The target was the ARID domain of AT-rich interactive domain-containing protein 3 from Arabidopsis thaliana.

Target sequence: EEDQSAFMKELDSFFRERNMDFKPPKFYGEGLNCLKLWRAVTRLGGYDKVTGSKLWRQVGESFRPPKTCTTVSWTFRGFYEKALLEYERHKV

Starting nanobody, numbered sequentially: EVQLVESGGGLVQPGRSLTLSCAASGFISSDDEMGWYRQAPGKQRELVAAIIWGITHYADSVKGRFTISRDNAKNSIYLQMNSLRPEDTALYYCAASTDRVDRAYWGQGTQVTVSS

In silico complex, binder last:
Amino acid sequence: EEDQSAFMKELDSFFRERNMDFKPPKFYGEGLNCLKLWRAVTRLGGYDKVTGSKLWRQVGESFRPPKTCTTVSWTFRGFYEKALLEYERHKV
Amino acid sequence: EVQLVESGGGLVQPGRSLTLSCAASGFISSDDEMGWYRQAPGKQRELVAAIIWGITHYADSVKGRFTISRDNAKNSIYLQMNSLRPEDTALYYCAASTDRVDRAYWGQGTQVTVSS
């Protein structure tokens, strides 16, 4: 909770420092928990590992998407690409 | 309750372009999935393109030729179809997924026929 809020502030600061717009992702009416997404992907080895091992569906399923959502893997890859990938690469 | 109405289908020659439109009534937000599906005679319905939150996805067979877009002010999505081929002939459906019901919303379909 506090960790999630602190993480969002860190992301906002990161994007602002780079003169970029940060629009927090939303998924089916709710703000996406970017800390959860960050932890899930980094635990699996980062963007390249998740992509190469085809783990994006596994990442997205933990967010309990609607059963009618047919696009879980590419949606969560897209969320990460837009919100977290630059941040991940900065941390290298 | 959501209703979807497709338009823009028709008969065109190979190599030409068409733009399909899908107007939604009822509440759909940009963070709900919307997309285009198609079904050719004797084949199963397949995803053509989808959009959620501004993230787009395309079937390999249409990548580079088709573009999905969303106009939130008009509560509509569009499918720009360029370089049409006879294989693109199908009934094209608009679909939306929300978390309010366990079923997807579907339009009635608009026919696209590509023939010389």

All structures and binding outcomes described here were computed, not measured.

The first variant carried His57Lys in CDR2, where the histidine had rested against target Trp74. It was predicted to bind about as well as the starting design, which remained the reference (the best design so far). Lys57 kept the Trp74 contact, packed against target Thr71 and hydrogen-bonded to the backbone of target Thr70. A long side chain with a polar tip could apparently stand in for histidine.

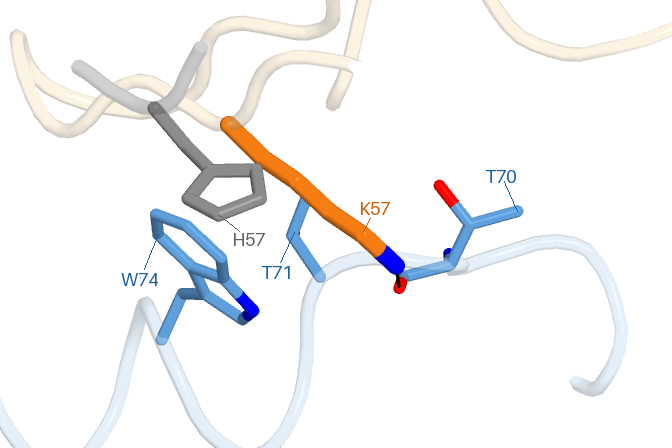
His57Lys, with the old side chain in gray, the new one in orange and target Thr70, Thr71 and Trp74 in blue. In every panel, a dashed line is a polar contact in that particular model; the text follows the consensus of the predictions, so the two can differ.

His57Ile was combined with Ser97Phe, which replaced a CDR3 serine hydrogen-bonded to target Tyr28 and Thr68. This variant was expected to bind less tightly than the reference. It could not be placed reliably on the target. Neither new side chain can form ordinary hydrogen bonds, which may have mattered, but their effects were not separated.

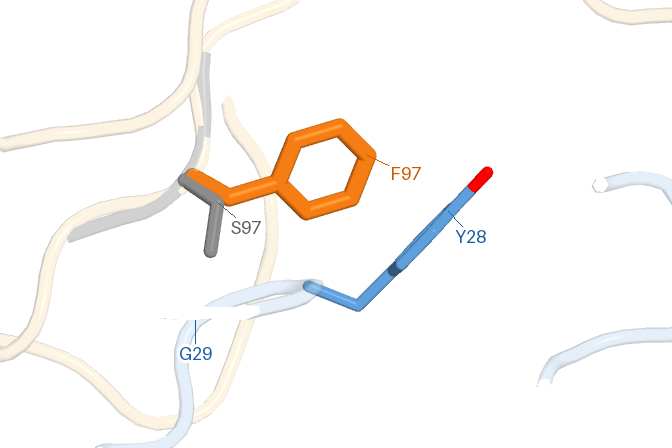
Ser97Phe near target Tyr28 and Gly29, with the previous binder superimposed on the new pose.

Ala50Phe enlarged a CDR2 residue that grazed target Thr71, and Asp99Met replaced a CDR3 residue lying against target Tyr28. With both mutations, the modelled complex seemed more loosely bound. Its geometry was uncertain. A phenyl ring may have been too large for position 50, although the methionine could also have contributed.

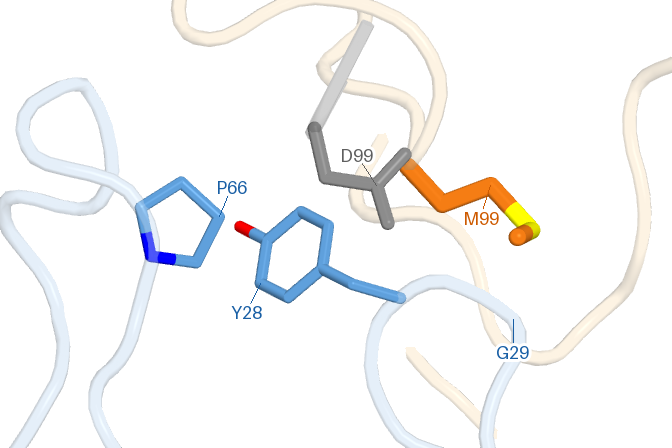
Asp99Met with target Tyr28, Gly29 and Pro66.

Gly54Glu and Ile55Leu altered adjacent CDR2 residues. The glycine had only brushed target Lys82, while the isoleucine had contacted target Gly78, Phe79 and Lys82. The predicted effect on binding was a large improvement, and this variant became the reference. Glu54 formed a salt bridge with target Lys23, and Leu55 kept the isoleucine's contacts while reaching target Trp74 and Thr75. Binder Asp31 also gained packing against target Phe27 and Tyr28. Charge pairing and broader coverage of the target helix were both plausible contributors.

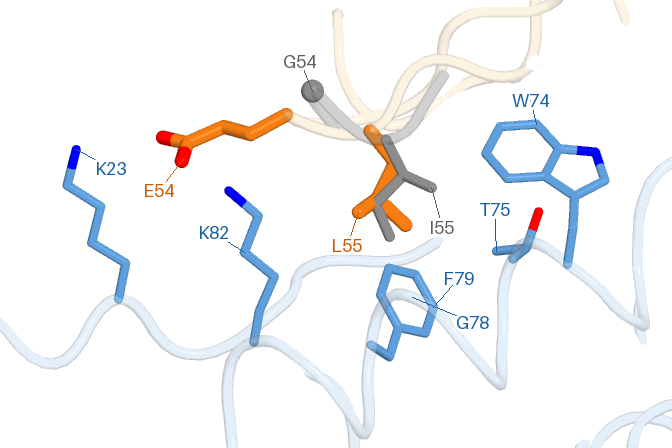
Gly54Glu and Ile55Leu with target Lys23, Trp74, Thr75, Gly78, Phe79 and Lys82.

Asp31Ala shortened a CDR1 residue that lay along target Lys26, Phe27 and Tyr28 and shared a backbone-to-backbone hydrogen bond with Tyr28. Once the binder acquired this mutation, the complex was predicted to be far less stable. No dependable binding mode emerged. Because alanine retains the backbone groups, the loss probably reflected the aspartate side chain, through its packing or its charge near Lys26.

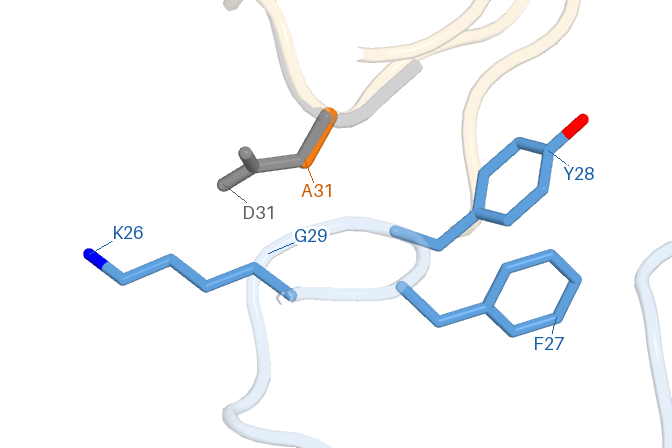
Asp31Ala beside target Lys26, Phe27, Tyr28 and Gly29.

Trp53Glu replaced the CDR2 tryptophan that spanned Lys23 and Pro25 in a target loop and Phe79 and Lys82 in the target helix. The variant was predicted to bind far worse, and its position on the target was unresolved. Although glutamate could in principle pair with either lysine, this site seemed to need a broad ring against the proline, the phenylalanine and the aliphatic parts of the lysines.

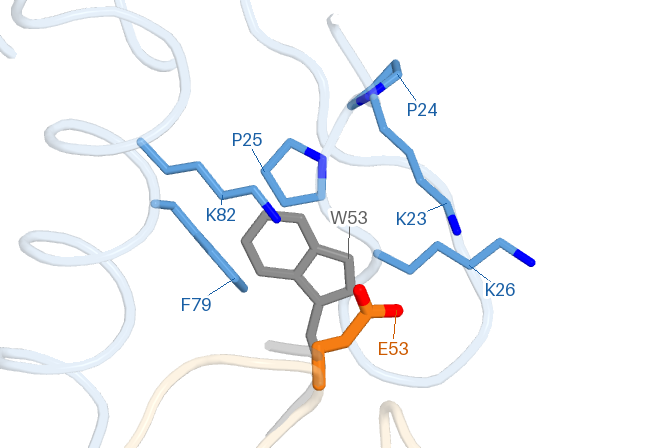
Trp53Glu with target Lys23, Pro25, Phe79 and Lys82.

His57Val put a small, branched side chain in place of the histidine on target Trp74. The model suggested that this variant would probably bind less tightly than the reference. Val57 still touched Trp74, but binder Glu33 lost a backbone hydrogen bond to target Tyr28, and binder Trp53 lost contact with target Lys23. Given the tolerance of lysine, nonpolar contact alone may have been insufficient here.

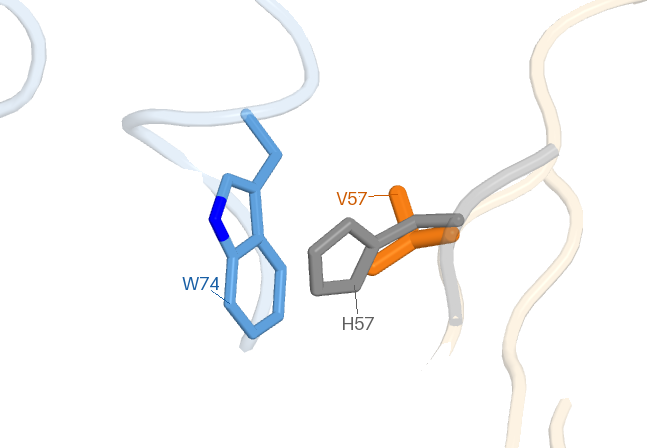
His57Val beside target Trp74.

Asp99Gly removed the CDR3 side chain that leaned on target Tyr28. With this mutation, the modelled complex seemed far more tightly bound, and the variant became the reference. Gly99 only skimmed target Tyr28, Pro66 and Thr68, so new contacts did not explain the gain. One possibility was relief from holding a carboxylate, partly shielded from water, against an aromatic ring without a charged partner.

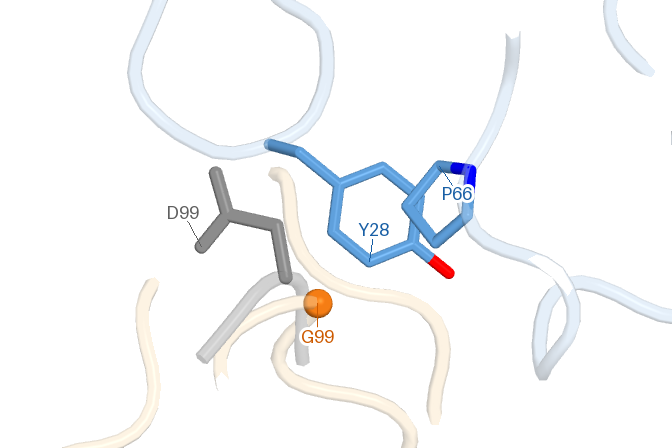
Asp99Gly with target Tyr28 and Pro66.

Glu33Leu was paired with Trp53Asp. In CDR1, Glu33 had hydrogen-bonded to the side chains and backbone of target Thr70 and Thr71, while Trp53 had bridged the target's loop and helix. The computed effect on binding was a large impairment. Leu33 retained packing against target Cys69 and Thr71 but none of the hydrogen bonds. Asp53 formed a salt bridge with target Lys82, and binder Glu54 switched to that lysine from Lys23. These ion pairs apparently could not offset the combined loss of polar anchoring and aromatic packing.

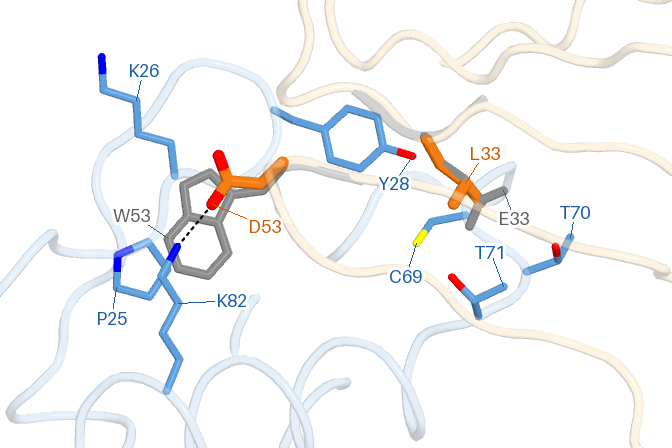
Glu33Leu and Trp53Asp with target Pro25, Cys69, Thr70, Thr71 and Lys82.

Asp32Met changed a CDR1 residue touching target Tyr28, and Glu54Tyr replaced the salt-bridge partner of target Lys23. With these mutations in the binder, the complex was predicted to be about as stable as before, and the reference was kept. Met32 still contacted Tyr28. Tyr54 hydrogen-bonded to the Lys23 backbone and packed against target Lys23, Pro25, Phe79 and Lys82. The added packing may have balanced the loss of the salt bridge and of a hydrogen bond from binder Glu33 to target Thr70.

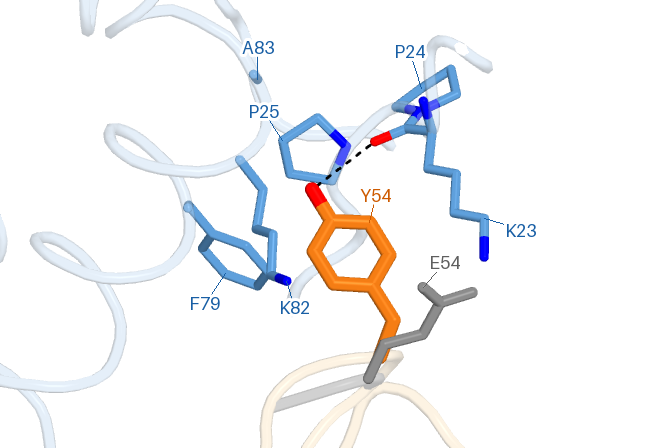
Glu54Tyr with target Lys23, Pro25, Phe79 and Lys82.

Thr56Phe replaced a CDR2 residue that made a backbone hydrogen bond to target Trp74, and Gly99Ile added a side chain where glycine had made only glancing contacts. The variant was predicted to bind slightly better and became the reference. Phe56 had no persistent target contact, whereas Ile99 packed against target Tyr28. Binder Leu47, in the framework, now touched Trp74, and binder His57 gained contact with target Thr71 and a hydrogen bond to target Thr75. Either uncharged packing at position 99 or an adjustment of CDR2 could have supplied the small gain.

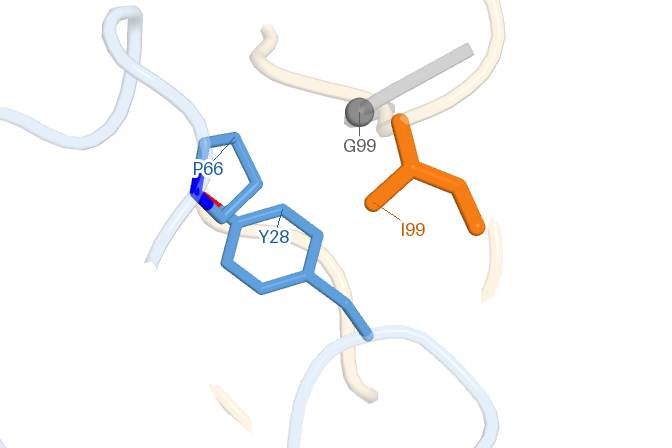
Gly99Ile with target Tyr28 and Pro66.

His57Ile was then made alone, replacing a histidine that by now engaged target Thr71, Trp74 and Thr75. This variant was expected to bind far less tightly than the reference. Ile57 packed against Trp74 and Thr75 without the hydrogen bond, and binder Asp31 lost its backbone pairing with target Tyr28, although it gained a salt bridge to target Lys26. Together with the lysine and valine variants, this suggested that position 57 needed a side chain capable of hydrogen bonding.

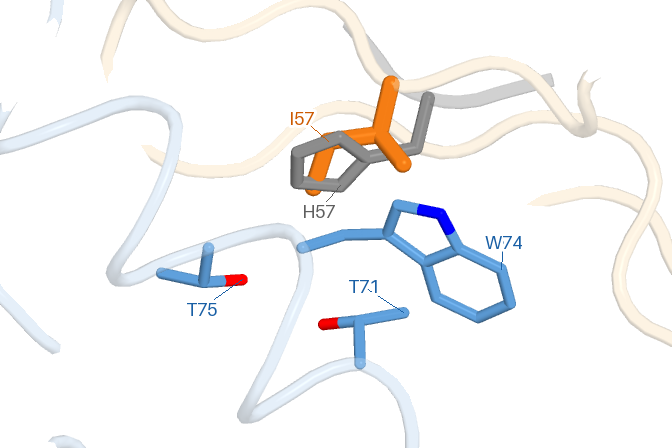
His57Ile with target Thr71, Trp74 and Thr75.

Trp53Asp was combined with Ser97Asn. The tryptophan had contacted target Lys23, Pro25, Lys26, Phe79 and Lys82, and the serine had bonded to target Tyr28 and Thr68. With this pair, the computed complex seemed far more loosely bound. No reliable arrangement was obtained. Loss of the indole was a plausible cause, given Trp53Glu, but the asparagine may have added to it.

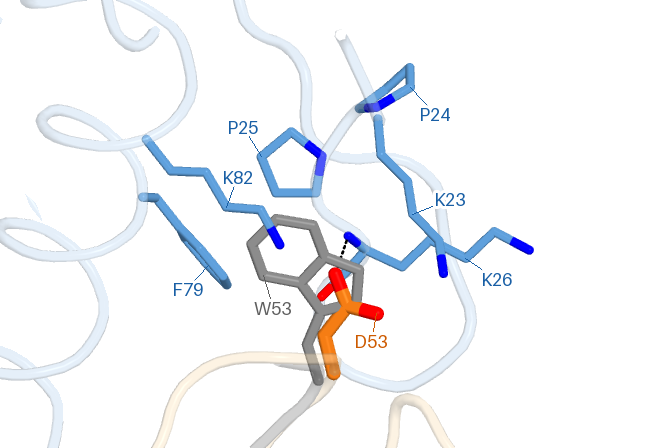
Trp53Asp with target Lys23, Pro25, Lys26, Phe79 and Lys82.

Asp31Leu and Asp32Tyr replaced neighboring CDR1 aspartates, both touching target Tyr28 and the first also target Lys26 and Phe27. The predicted result was a severe impairment of binding. The binder's placement was too uncertain for its contacts to be interpreted. As with Asp31Ala, losing the aspartate at position 31 may have loosened the hold on this target loop, though the added bulk at either position could also have interfered.

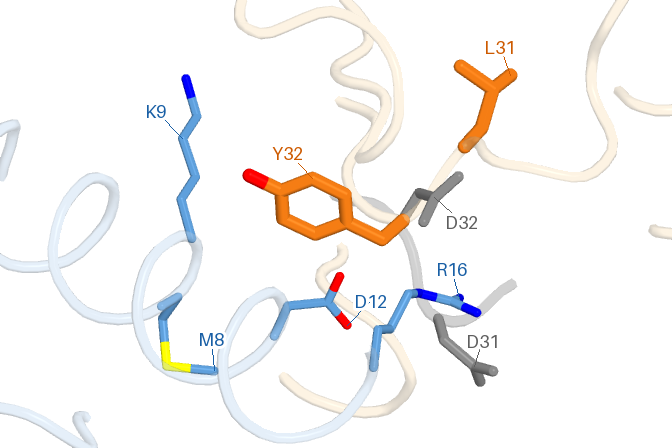
Asp31Leu and Asp32Tyr with target Met8, Lys9, Asp12 and Arg16, with the previous binder superimposed on the new pose.

Glu33Ile replaced the glutamate bonded to target Thr70 and Thr71, and Ile99Phe enlarged the residue resting on target Tyr28. Once the binder carried both, the complex was computed to be far less stable. It had no well-defined geometry. Isoleucine, like leucine, cannot reproduce the glutamate's hydrogen bonds, which offered a likely explanation, but crowding by Phe99 was not excluded.

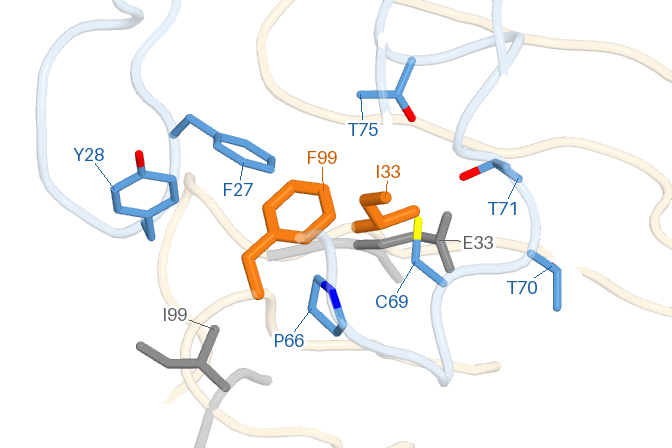
Glu33Ile and Ile99Phe with target Tyr28, Pro66, Cys69, Thr70 and Thr71.

Ser97Asn and Ala104Arg enlarged two CDR3 residues that touched target Thr68, the serine also hydrogen-bonding to it and to target Tyr28. The variant was predicted to bind far worse. Asn97 preserved the serine's interactions, and both new residues bonded to the Thr68 backbone, so the local contacts did not account for the result. Binder Asp31, however, lost its packing against target Phe27 and Tyr28 and its backbone hydrogen bond. A bulkier CDR3 may have shifted the binder at the expense of CDR1.

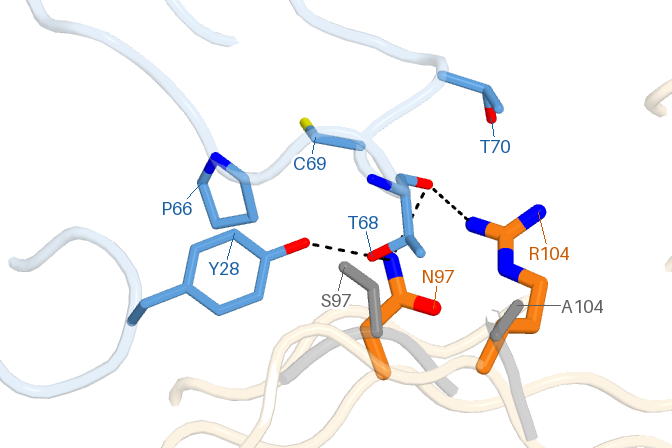
Ser97Asn and Ala104Arg with target Tyr28, Pro66, Thr68, Cys69 and Thr70.

Trp53Asp was paired with Ala104Ser, changing the tryptophan between the target's loop and helix and the alanine against target Thr68. This variant was expected to bind much less tightly than the reference. Ser104 kept the Thr68 contact, but Asp53 scarcely reached target Pro25, Lys26 and Phe79, and binder Asp31 again lost packing against target Phe27 and Tyr28. A new salt bridge from binder Glu54 to target Lys82 did not compensate. The missing indole was the likelier cause, consistent with every other replacement of Trp53.

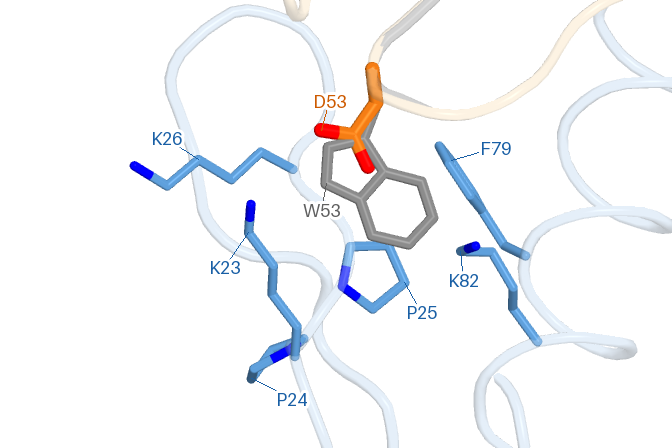
Trp53Asp near target Lys23, Pro24, Pro25, Lys26, Phe79 and Lys82.

The best design overall carried Gly54Glu, Ile55Leu, Thr56Phe and Asp99Ile, the last by way of glycine. It was predicted to bind far better than the starting nanobody, with a confidently modelled interface.

Final sequence: EVQLVESGGGLVQPGRSLTLSCAASGFISSDDEMGWYRQAPGKQRELVAAIIWELFHYADSVKGRFTISRDNAKNSIYLQMNSLRPEDTALYYCAASTIRVDRAYWGQGTQVTVSS

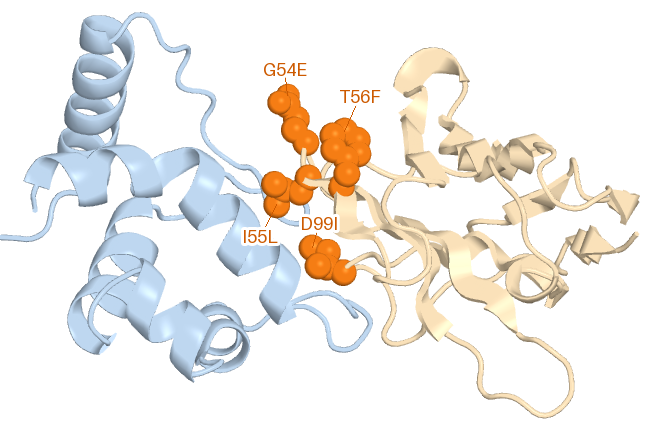
The final complex, with the target in pale blue, the binder in pale orange and side chains that differ from the start as orange spheres.

For this target, the predictions favored a binder with tryptophan at position 53, spanning target Pro25, Phe79 and the surrounding lysines, and leucine at 55 along the target helix. Between them, position 54 suited a glutamate paired with target Lys23, although tyrosine was comparable in a double mutant. They also favored retaining the polar contacts: binder Asp31 along target Lys26 to Tyr28, binder Glu33 on target Thr70 and Thr71, and a hydrogen-bonding residue such as histidine at 57, beside target Trp74 and Thr75. Framework Tyr37 and Leu47, never varied, added contacts with target Thr70 and Trp74, respectively. In CDR3, the preferred residues were a small serine at 97 and alanine at 104, both against target Thr68, and uncharged glycine or isoleucine at 99, near target Tyr28.

The predictions disfavored acidic residues at binder positions 53 and 99, branched aliphatic residues at 57 and loss of Asp31. On the evidence of paired mutations only, they also argued against nonpolar residues at 33 and added bulk at 50, 97 or 104.